# Shaping a minibinder against a DUF5580 protein

Our target was a DUF5580 domain-containing protein from the elephant shark, Callorhinchus milii. The site was a helical surface where arginines lay among leucines and other hydrophobic side chains.

The target sequence: MKDKNHNSGVDNPSRGGKVLKIPGKIRRLESESMMEQDKESKLQEKNWIDRFTRLERALHLLDNRTAGGLYQCEARRVINNYNLIHHLNLRPQKIQEALDQFQSNGKVIVEPILQYLKEL

The starting minibinder, 90 residues long: GIKELKKKLEKLFEKVKDKNEEDKESFKEAAEELLEELVKLFRKNPDDEEVEDLFEYFLVILAANAKDNEGLQEIQEKAVEEYRKFRKKQ

Co-folded model of the target and the binder:
């Protein structure tokens, strides 16, 4: 048997600093600061990811309801609608690239499409 | 409320799977009624995640079935516009 887990050092030094740092904590906005701009940028990125999650849910819902037989035109329509209503700023060329790359016989493969769109 | 609307949405989705041309006008009328009900419910419950999920489910149904149905295309555009208005207020 290895030594019992005696871990006094692990509990003390980093316990509060890492776990209790809440990325979404709202701070008073201070103009022109590099840290203020970096914090604003990270908040907008998290906000964008939350909005993109709604597209992910919508496409998976539709894909499940069609038993994996989702056509490119149907997927394109959902992506375009969510791009507009959730301001995802997806370029038309990137959407077309995703749909063209990740298909089989005109039926889309949803997961890689979403990963491609989630990347810049 | 939400339970009745959810039943109406599932009913609409089942009808859309039928490729019956005779039903296109009936789908338009049902979809218009549902949109009005969803907008009212959203206004009363702007922070309710279940209501937002129902509205998005409606958008998915419309997007999946608008290809050859101009009536549904019109309702899809209106629904997207109404949802955008609501999202701006949040």
């Amino acid at each position: 048997m290895k030594d019992k887990n005696h871990n006094s050092g692990v509990d003390n030094p980093s316990r509060g600093g890492k776990v209790l740092k809440i990325p979404g904590k709202i701070r008073r906005l201070e103009s022109e600061s590099m840290m203020e701009q970096d914090k604003e940028s990270k908040l907008q990125e998290k906000n964008w990811i939350d909005r993109f999650t709604r597209l992910e849910r919508a496409l998976h819902l539709l894909d499940n309801r069609t038993a994996g037989g989702l056509y490119q035109c149907e997927a394109r329509r959902v992506i375009n609608n969510y791009n507009l209503i959730h301001h995802l700023n997806l370029r038309p060329q990137k959407i077309q690239e995703a749909l063209d790359q990740f298909q089989s016989n005109g039926k889309v493969i949803v997961e890689p499409i979403l990963q491609y769109l989630k990347e810049l | 409320g939400i339970k009745e609307l959810k039943k109406k949405l599932e009913k609409l989705f089942e009808k859309v799977k039928d490729k019956n041309e005779e039903d296109k006008e009936s789908f338009k009328e049902a979809a218009e009624e549902l949109l009005e009900e969803l907008v009212k419910l959203f206004r009363k419950n702007p922070d309710d995640e279940e209501v937002e999920d129902l509205f998005e489910y409606f958008l998915v149904i419309l997007a999946a079935n608008a290809k050859d149905n101009e009536g549904l295309q019109e309702i899809q555009e209106k629904a997207v516009e109404e949802y955008r208005k609501f999202r701006k207020k949040q």

Every structure and binding outcome here came from computation, not experiment. In each round, a script mutated the best binder so far, which I'll call the template.

## Round 1: Ala64Lys

We began in binder helix 3, where Ala64 grazed target Leu62 and Glu74. Were the binder to take on Ala64Lys, the prediction said, binding would hardly change. The lysine rested against target Leu62, while binder Glu56 lost its hydrogen bond to target Tyr82. The longer side chain seemed merely tolerated, and the template stayed.

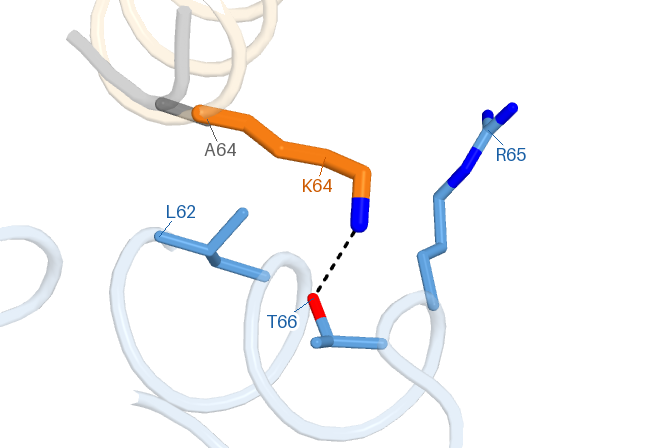
Ala64Lys, with the old side chain gray, the new one orange, and target Leu62, Arg65 and Thr66 blue. Each close-up shows one of several predicted models, with close polar atoms joined by dashes; the discussion ignores those that don't recur across predictions.

## Round 2: Lys44Ala and Asp53Leu

Binder Lys44, in helix 2, had no lasting target contact; Asp53, in helix 3, formed a salt bridge with target Arg57. Computed scoring placed the pair above the template, and both mutations were kept.

Ala44 stayed out of contact, Leu53 leaned on target Arg54, and binder Val60 and Gln76 gained contacts with target Tyr82 and Asn81, respectively. Those contacts may have helped, but neither mutation could be credited alone.

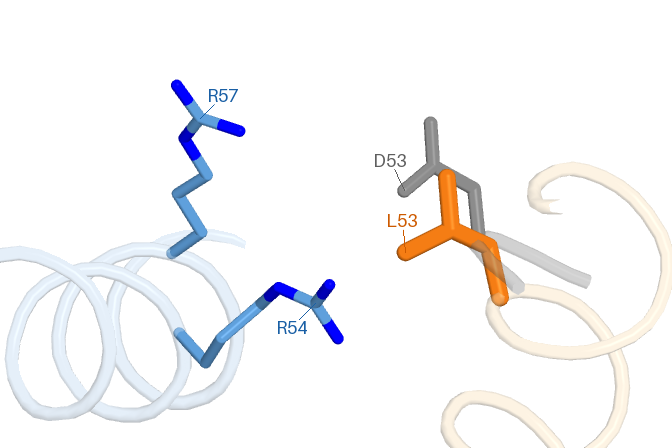
Asp53Leu beside target Arg54 and Arg57.

## Round 3: Glu56Ala, Ala66Phe and Val80Leu

Binder Glu56, in helix 3, paired with target Arg54 and hydrogen-bonded to target Tyr82 and His86. Loop residue Ala66 brushed target Arg77, and Val80, in helix 4, met target Leu84. Together, the mutations appeared to impair predicted binding severely and were dropped. No reliable bound arrangement emerged, perhaps because alanine could not sustain the glutamate's polar network.

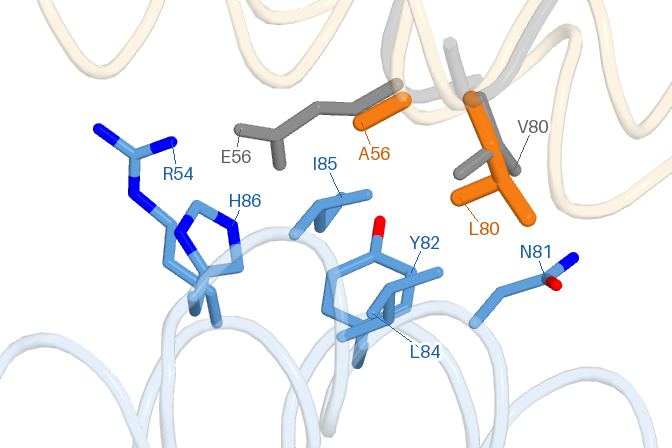
Glu56Ala and Val80Leu overlaid on the earlier pose, near target Arg54, Tyr82, Leu84 and His86.

## Round 4: Lys67Glu

Lys67, in the binder's loop, lay against target Cys73. Here's what Lys67Glu did: it raised predicted affinity, and it joined the template. The glutamate kept that contact and added a salt bridge to target Arg77, which also gained a hydrogen bond from binder Gln76. Replacing a positive charge with a negative one near an arginine probably explained the gain.

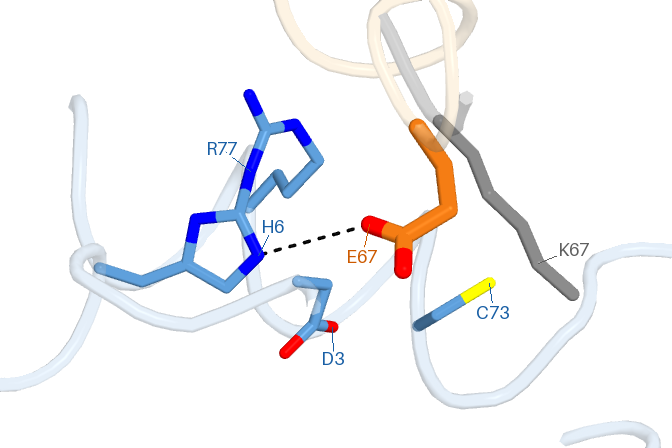
Lys67Glu near target Cys73 and Arg77, with the old binder overlaid on the new pose.

## Round 5: Leu53Gln, Leu59Tyr and Ala66Gln

All three binder residues made only glancing contacts: Leu53 with target Arg54, Leu59 in helix 3 with target Asn81 and Ile85, and Ala66 with target Arg77. Modelled binding under these mutations was badly impaired, so the template stood. The binder could not be placed confidently, leaving no contacts to explain why.

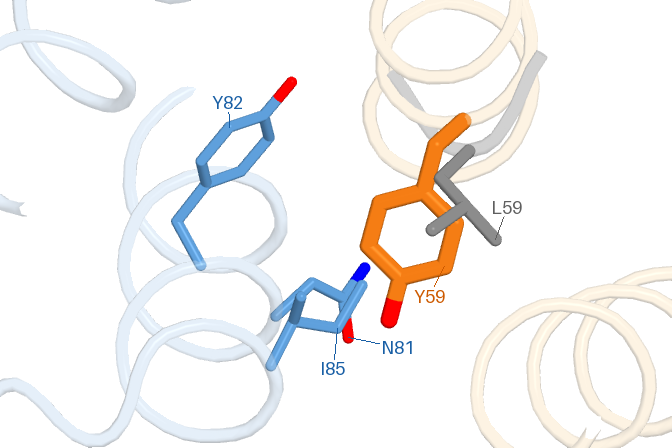
Leu59Tyr beside target Asn81, Tyr82 and Ile85.

## Round 6: Tyr57Glu

Binder Tyr57, in helix 3, sat against target Leu61 and hydrogen-bonded to target Arg65. Predicted affinity for the Tyr57Glu variant went down, and tyrosine stayed. The glutamate still reached that leucine and even formed a salt bridge with the arginine. A new charge pair apparently could not replace the ring's broad packing surface.

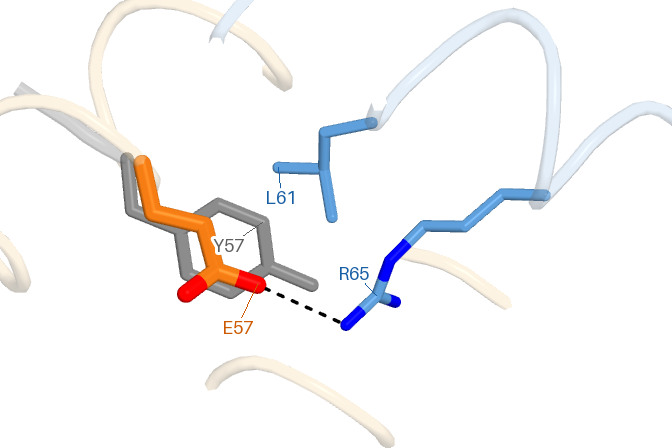
Tyr57Glu with target Leu61 and Arg65.

## Round 7: Glu52Lys and Ala63Gly

In binder helix 3, Glu52 paired with target Arg54, while Ala63 nestled against target Arg77 and Val78, making a backbone hydrogen bond to the former. Were the binder to adopt both mutations, the expected result would be a large loss of binding. Neither was kept, and no dependable pose emerged. Lysine may have repelled target Arg54, though the pair left that unresolved.

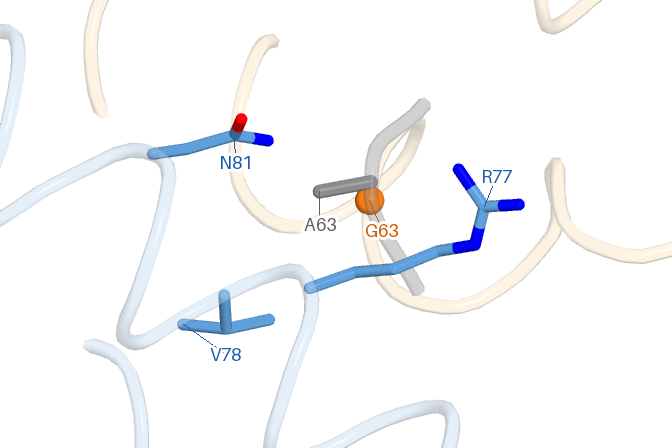
Ala63Gly beside target Arg77, Val78 and Asn81.

## Round 8: Glu67Ala

Binder Glu67 touched target Cys73 and held its salt bridge to target Arg77. Computed scoring put Glu67Ala below the template, so we kept glutamate. Alanine only skimmed the arginine, supporting the idea that this position benefited from an acid, beyond simply being rid of lysine.

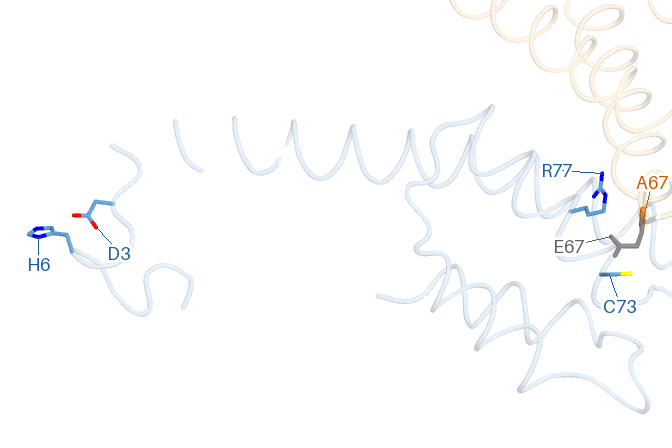
Glu67Ala near target Cys73 and Arg77.

## Round 9: Glu52Arg, Leu59Ala and Val80Ala

Binder Glu52 bridged to target Arg54. Binder Leu59 and Val80 both brushed target Asn81 and Ile85, with the valine also grazing target Leu84. In the model, the trio appeared to weaken binding greatly and was discarded. There was no trustworthy pose; charge repulsion, reduced hydrophobic surface or both might have been responsible.

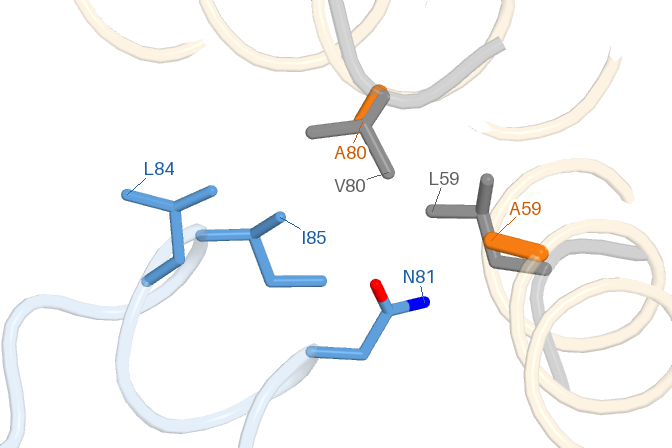
Val80Ala and Leu59Ala overlaid on the earlier pose, by target Asn81, Leu84 and Ile85.

## Round 10: Ala66Lys and Glu67Asp

Back in the binder's loop, Ala66 lightly touched target Arg77, while Glu67 engaged that arginine and target Cys73. Here's what these mutations did: they lowered predicted affinity sharply, and the template remained. No convincing complex was found. Aspartate might have been too short, or the added lysine unwelcome near the arginine.

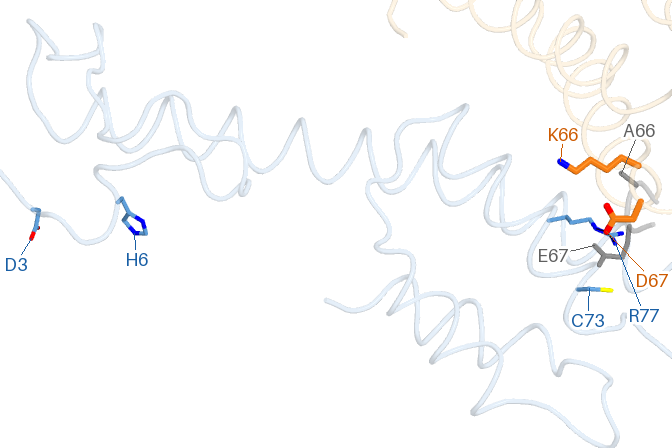
Glu67Asp and Ala66Lys near target Cys73 and Arg77.

## Round 11: Phe13Trp, Leu53Asp and Arg84Ile

Binder Phe13, in helix 1, lay on target Arg65; Leu53 grazed target Arg54; and Arg84, in helix 4, met target Leu84. Predicted binding under this combination was greatly improved, and all three entered the template.

Trp13 covered target Leu62 as well as Arg65, and Ile84 settled against target Ile85. The restored Asp53 and binder Glu49 both formed salt bridges with target Arg54. Broader hydrophobic contact and better charge matching plausibly contributed, in unknown shares.

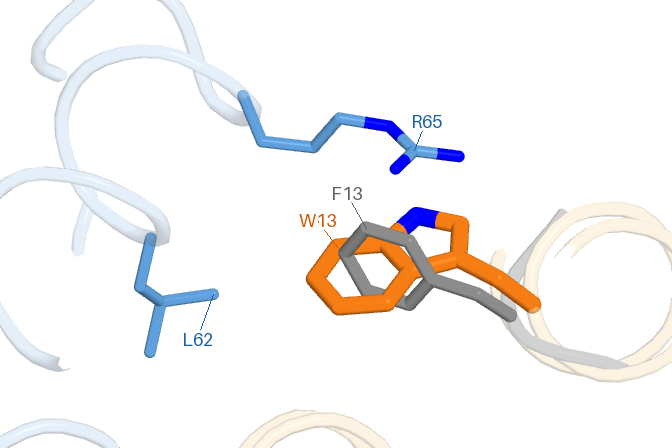
Phe13Trp with target Leu62 and Arg65.

## Round 12: Glu56Arg

Binder Glu56 still linked target Arg54, Tyr82 and His86. Predicted affinity for Glu56Arg fell steeply, and it was set aside. The model found no secure placement. Arginine presumably faced a like charge and could not accept the glutamate's hydrogen bonds, a reading consistent with round 3.

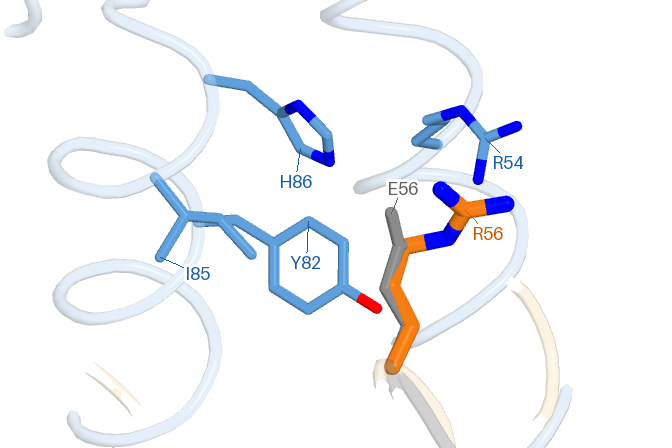
Glu56Arg overlaid on the earlier pose, among target Arg54, Tyr82, Ile85 and His86.

## Round 13: Ala63Lys, Ala64Arg and Tyr83Asp

Binder Ala63 contacted target Arg77 and Val78, Ala64 met target Leu62, and Tyr83, in helix 4, lay across target Ile85 and His86. Were the binder to accept all three mutations, modelled binding would be far weaker, so none was retained. Without a credible pose, crowding by the long side chains and loss of the ring remained only possible causes.

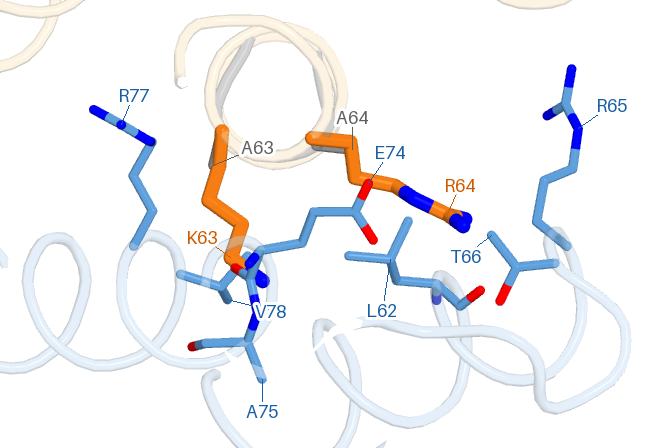
Ala63Lys and Ala64Arg overlaid on the earlier pose, near target Leu62, Glu74, Arg77 and Val78.

## Round 14: Glu14Trp, Ala63Ile and Glu67Tyr

Binder Glu14, in helix 1, paired with target Arg65. Ala63 sat against target Arg77 and Val78, and Glu67 engaged target Cys73 and Arg77. Computed scoring left this variant far below the template, which we kept.

Trp14 found no steady partner, Ile63 extended to target Asn81 and Tyr82, and Tyr67 leaned on target Arg77. The new contacts apparently could not offset the lost salt bridges, including that from binder Glu49 to target Arg54.

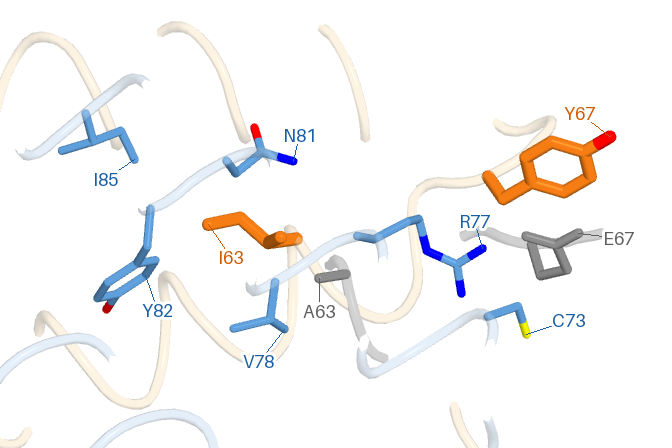
Ala63Ile and Glu67Tyr with target Cys73, Arg77, Val78, Asn81 and Tyr82.

## Round 15: Tyr83Leu

Binder Tyr83 spanned target Ile85 and His86. Tyr83Leu appeared to damage predicted binding heavily and was rejected. Leucine reached only the isoleucine, and binder Arg87 came close to the like charge of target Arg54. Hydrophobicity alone seemed insufficient; a flat ring probably suited the histidine better.

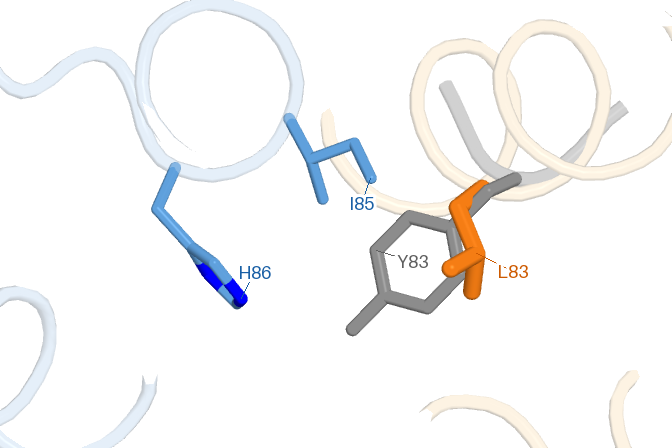
Tyr83Leu beside target Ile85 and His86.

## Round 16: Tyr83Phe

Again we started from binder Tyr83 against target Ile85 and His86. Here's what Tyr83Phe did: it left predicted affinity about the same, and the template kept tyrosine. Phenylalanine preserved both contacts, suggesting that the ring mattered and the hydroxyl was dispensable.

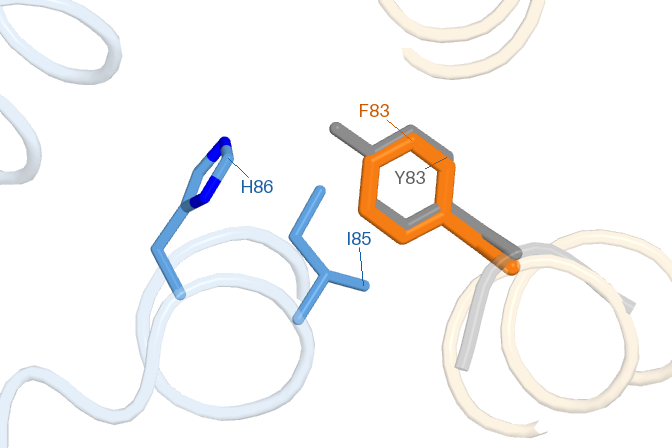
Tyr83Phe beside target Ile85 and His86.

## Round 17: Ala63Gly

Binder Ala63 rested on target Arg77 and Val78. Modelled binding under Ala63Gly was improved, and the mutation was carried forward.

Glycine made only faint contacts, but binder Lys19 gained a salt bridge to target Glu74, and binder Leu59 and Val60 reached target Ile85 and Tyr82, respectively. Binder Glu14 lost its bridge to target Arg65. Removing a methyl group may have let the helix settle differently. This also cast suspicion on Glu52Lys in round 7, although the template had since changed.

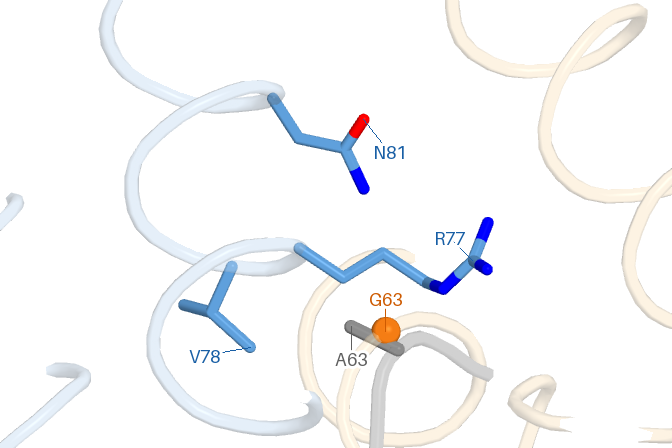
Ala63Gly with target Arg77, Val78 and Asn81.

## Round 18: Glu10Lys and Glu67Ser

Binder Glu10, in helix 1, paired with target Arg65, while Glu67 paired with target Arg77 and touched target Cys73. Predicted affinity for this variant dropped a long way, and the template held. Lys10 had no stable contact, and Ser67 merely brushed target Cys73, Glu74 and Arg77. The lost salt bridges were the likely cause, though their effects could not be separated.

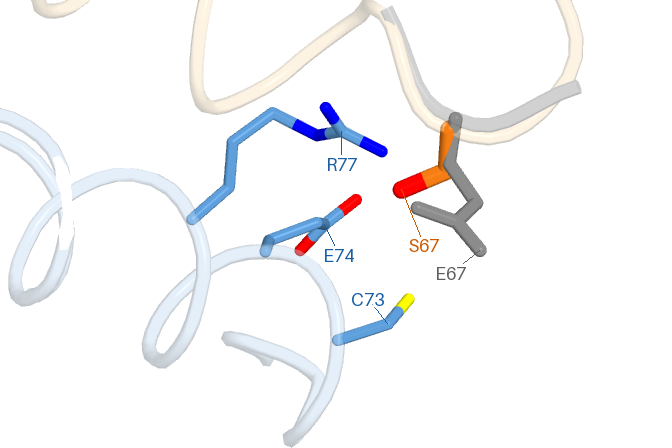
Glu67Ser near target Cys73, Glu74 and Arg77, with the old binder overlaid on the new pose.

## What this target wanted

The best design came from round 17 and was predicted to bind far better than the start, with a confidently modelled interface. It carried Phe13Trp, Lys44Ala, Ala63Gly, Lys67Glu and Arg84Ile.

Its sequence: GIKELKKKLEKLWEKVKDKNEEDKESFKEAAEELLEELVKLFRANPDDEEVEDLFEYFLVILGANAEDNEGLQEIQEKAVEEYIKFRKKQ

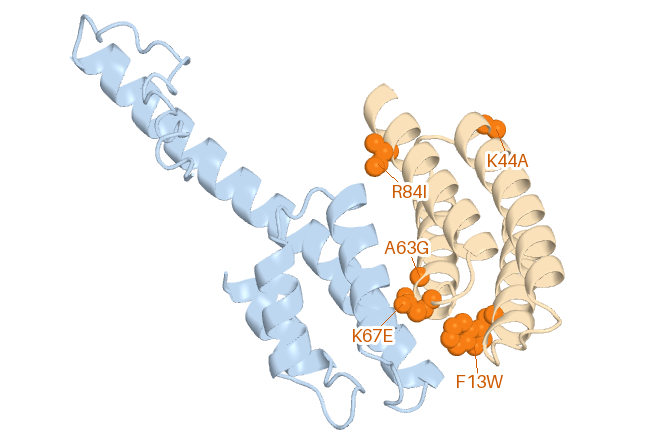
The final complex, with the target pale blue, the binder pale orange and side chains that differ from the start as orange spheres.

So what did the predictions favor? First, acids facing the target's arginines: binder Glu56 at target Arg54, Tyr82 and His86, and binder Glu67 at target Arg77. Binder Glu49 and Asp53 also paired with target Arg54, and binder Glu10 with target Arg65, though none was tested alone.

Second, they favored rings: binder Tyr57 against target Leu61, tyrosine or phenylalanine at binder position 83 against target Ile85 and His86, and possibly binder Trp13 over target Leu62 and Arg65. Binder Leu59, Val60, Val80 and Ile84 supplied further hydrophobic packing, while binder position 63 did best as glycine.

They disfavored reversing the charge at binder position 56, removing the acid at 67, or giving up the rings at 57 and 83. Less certainly, because those mutations came in groups, they argued against positive charges at binder positions 10 and 52, and larger side chains at 63 and 66.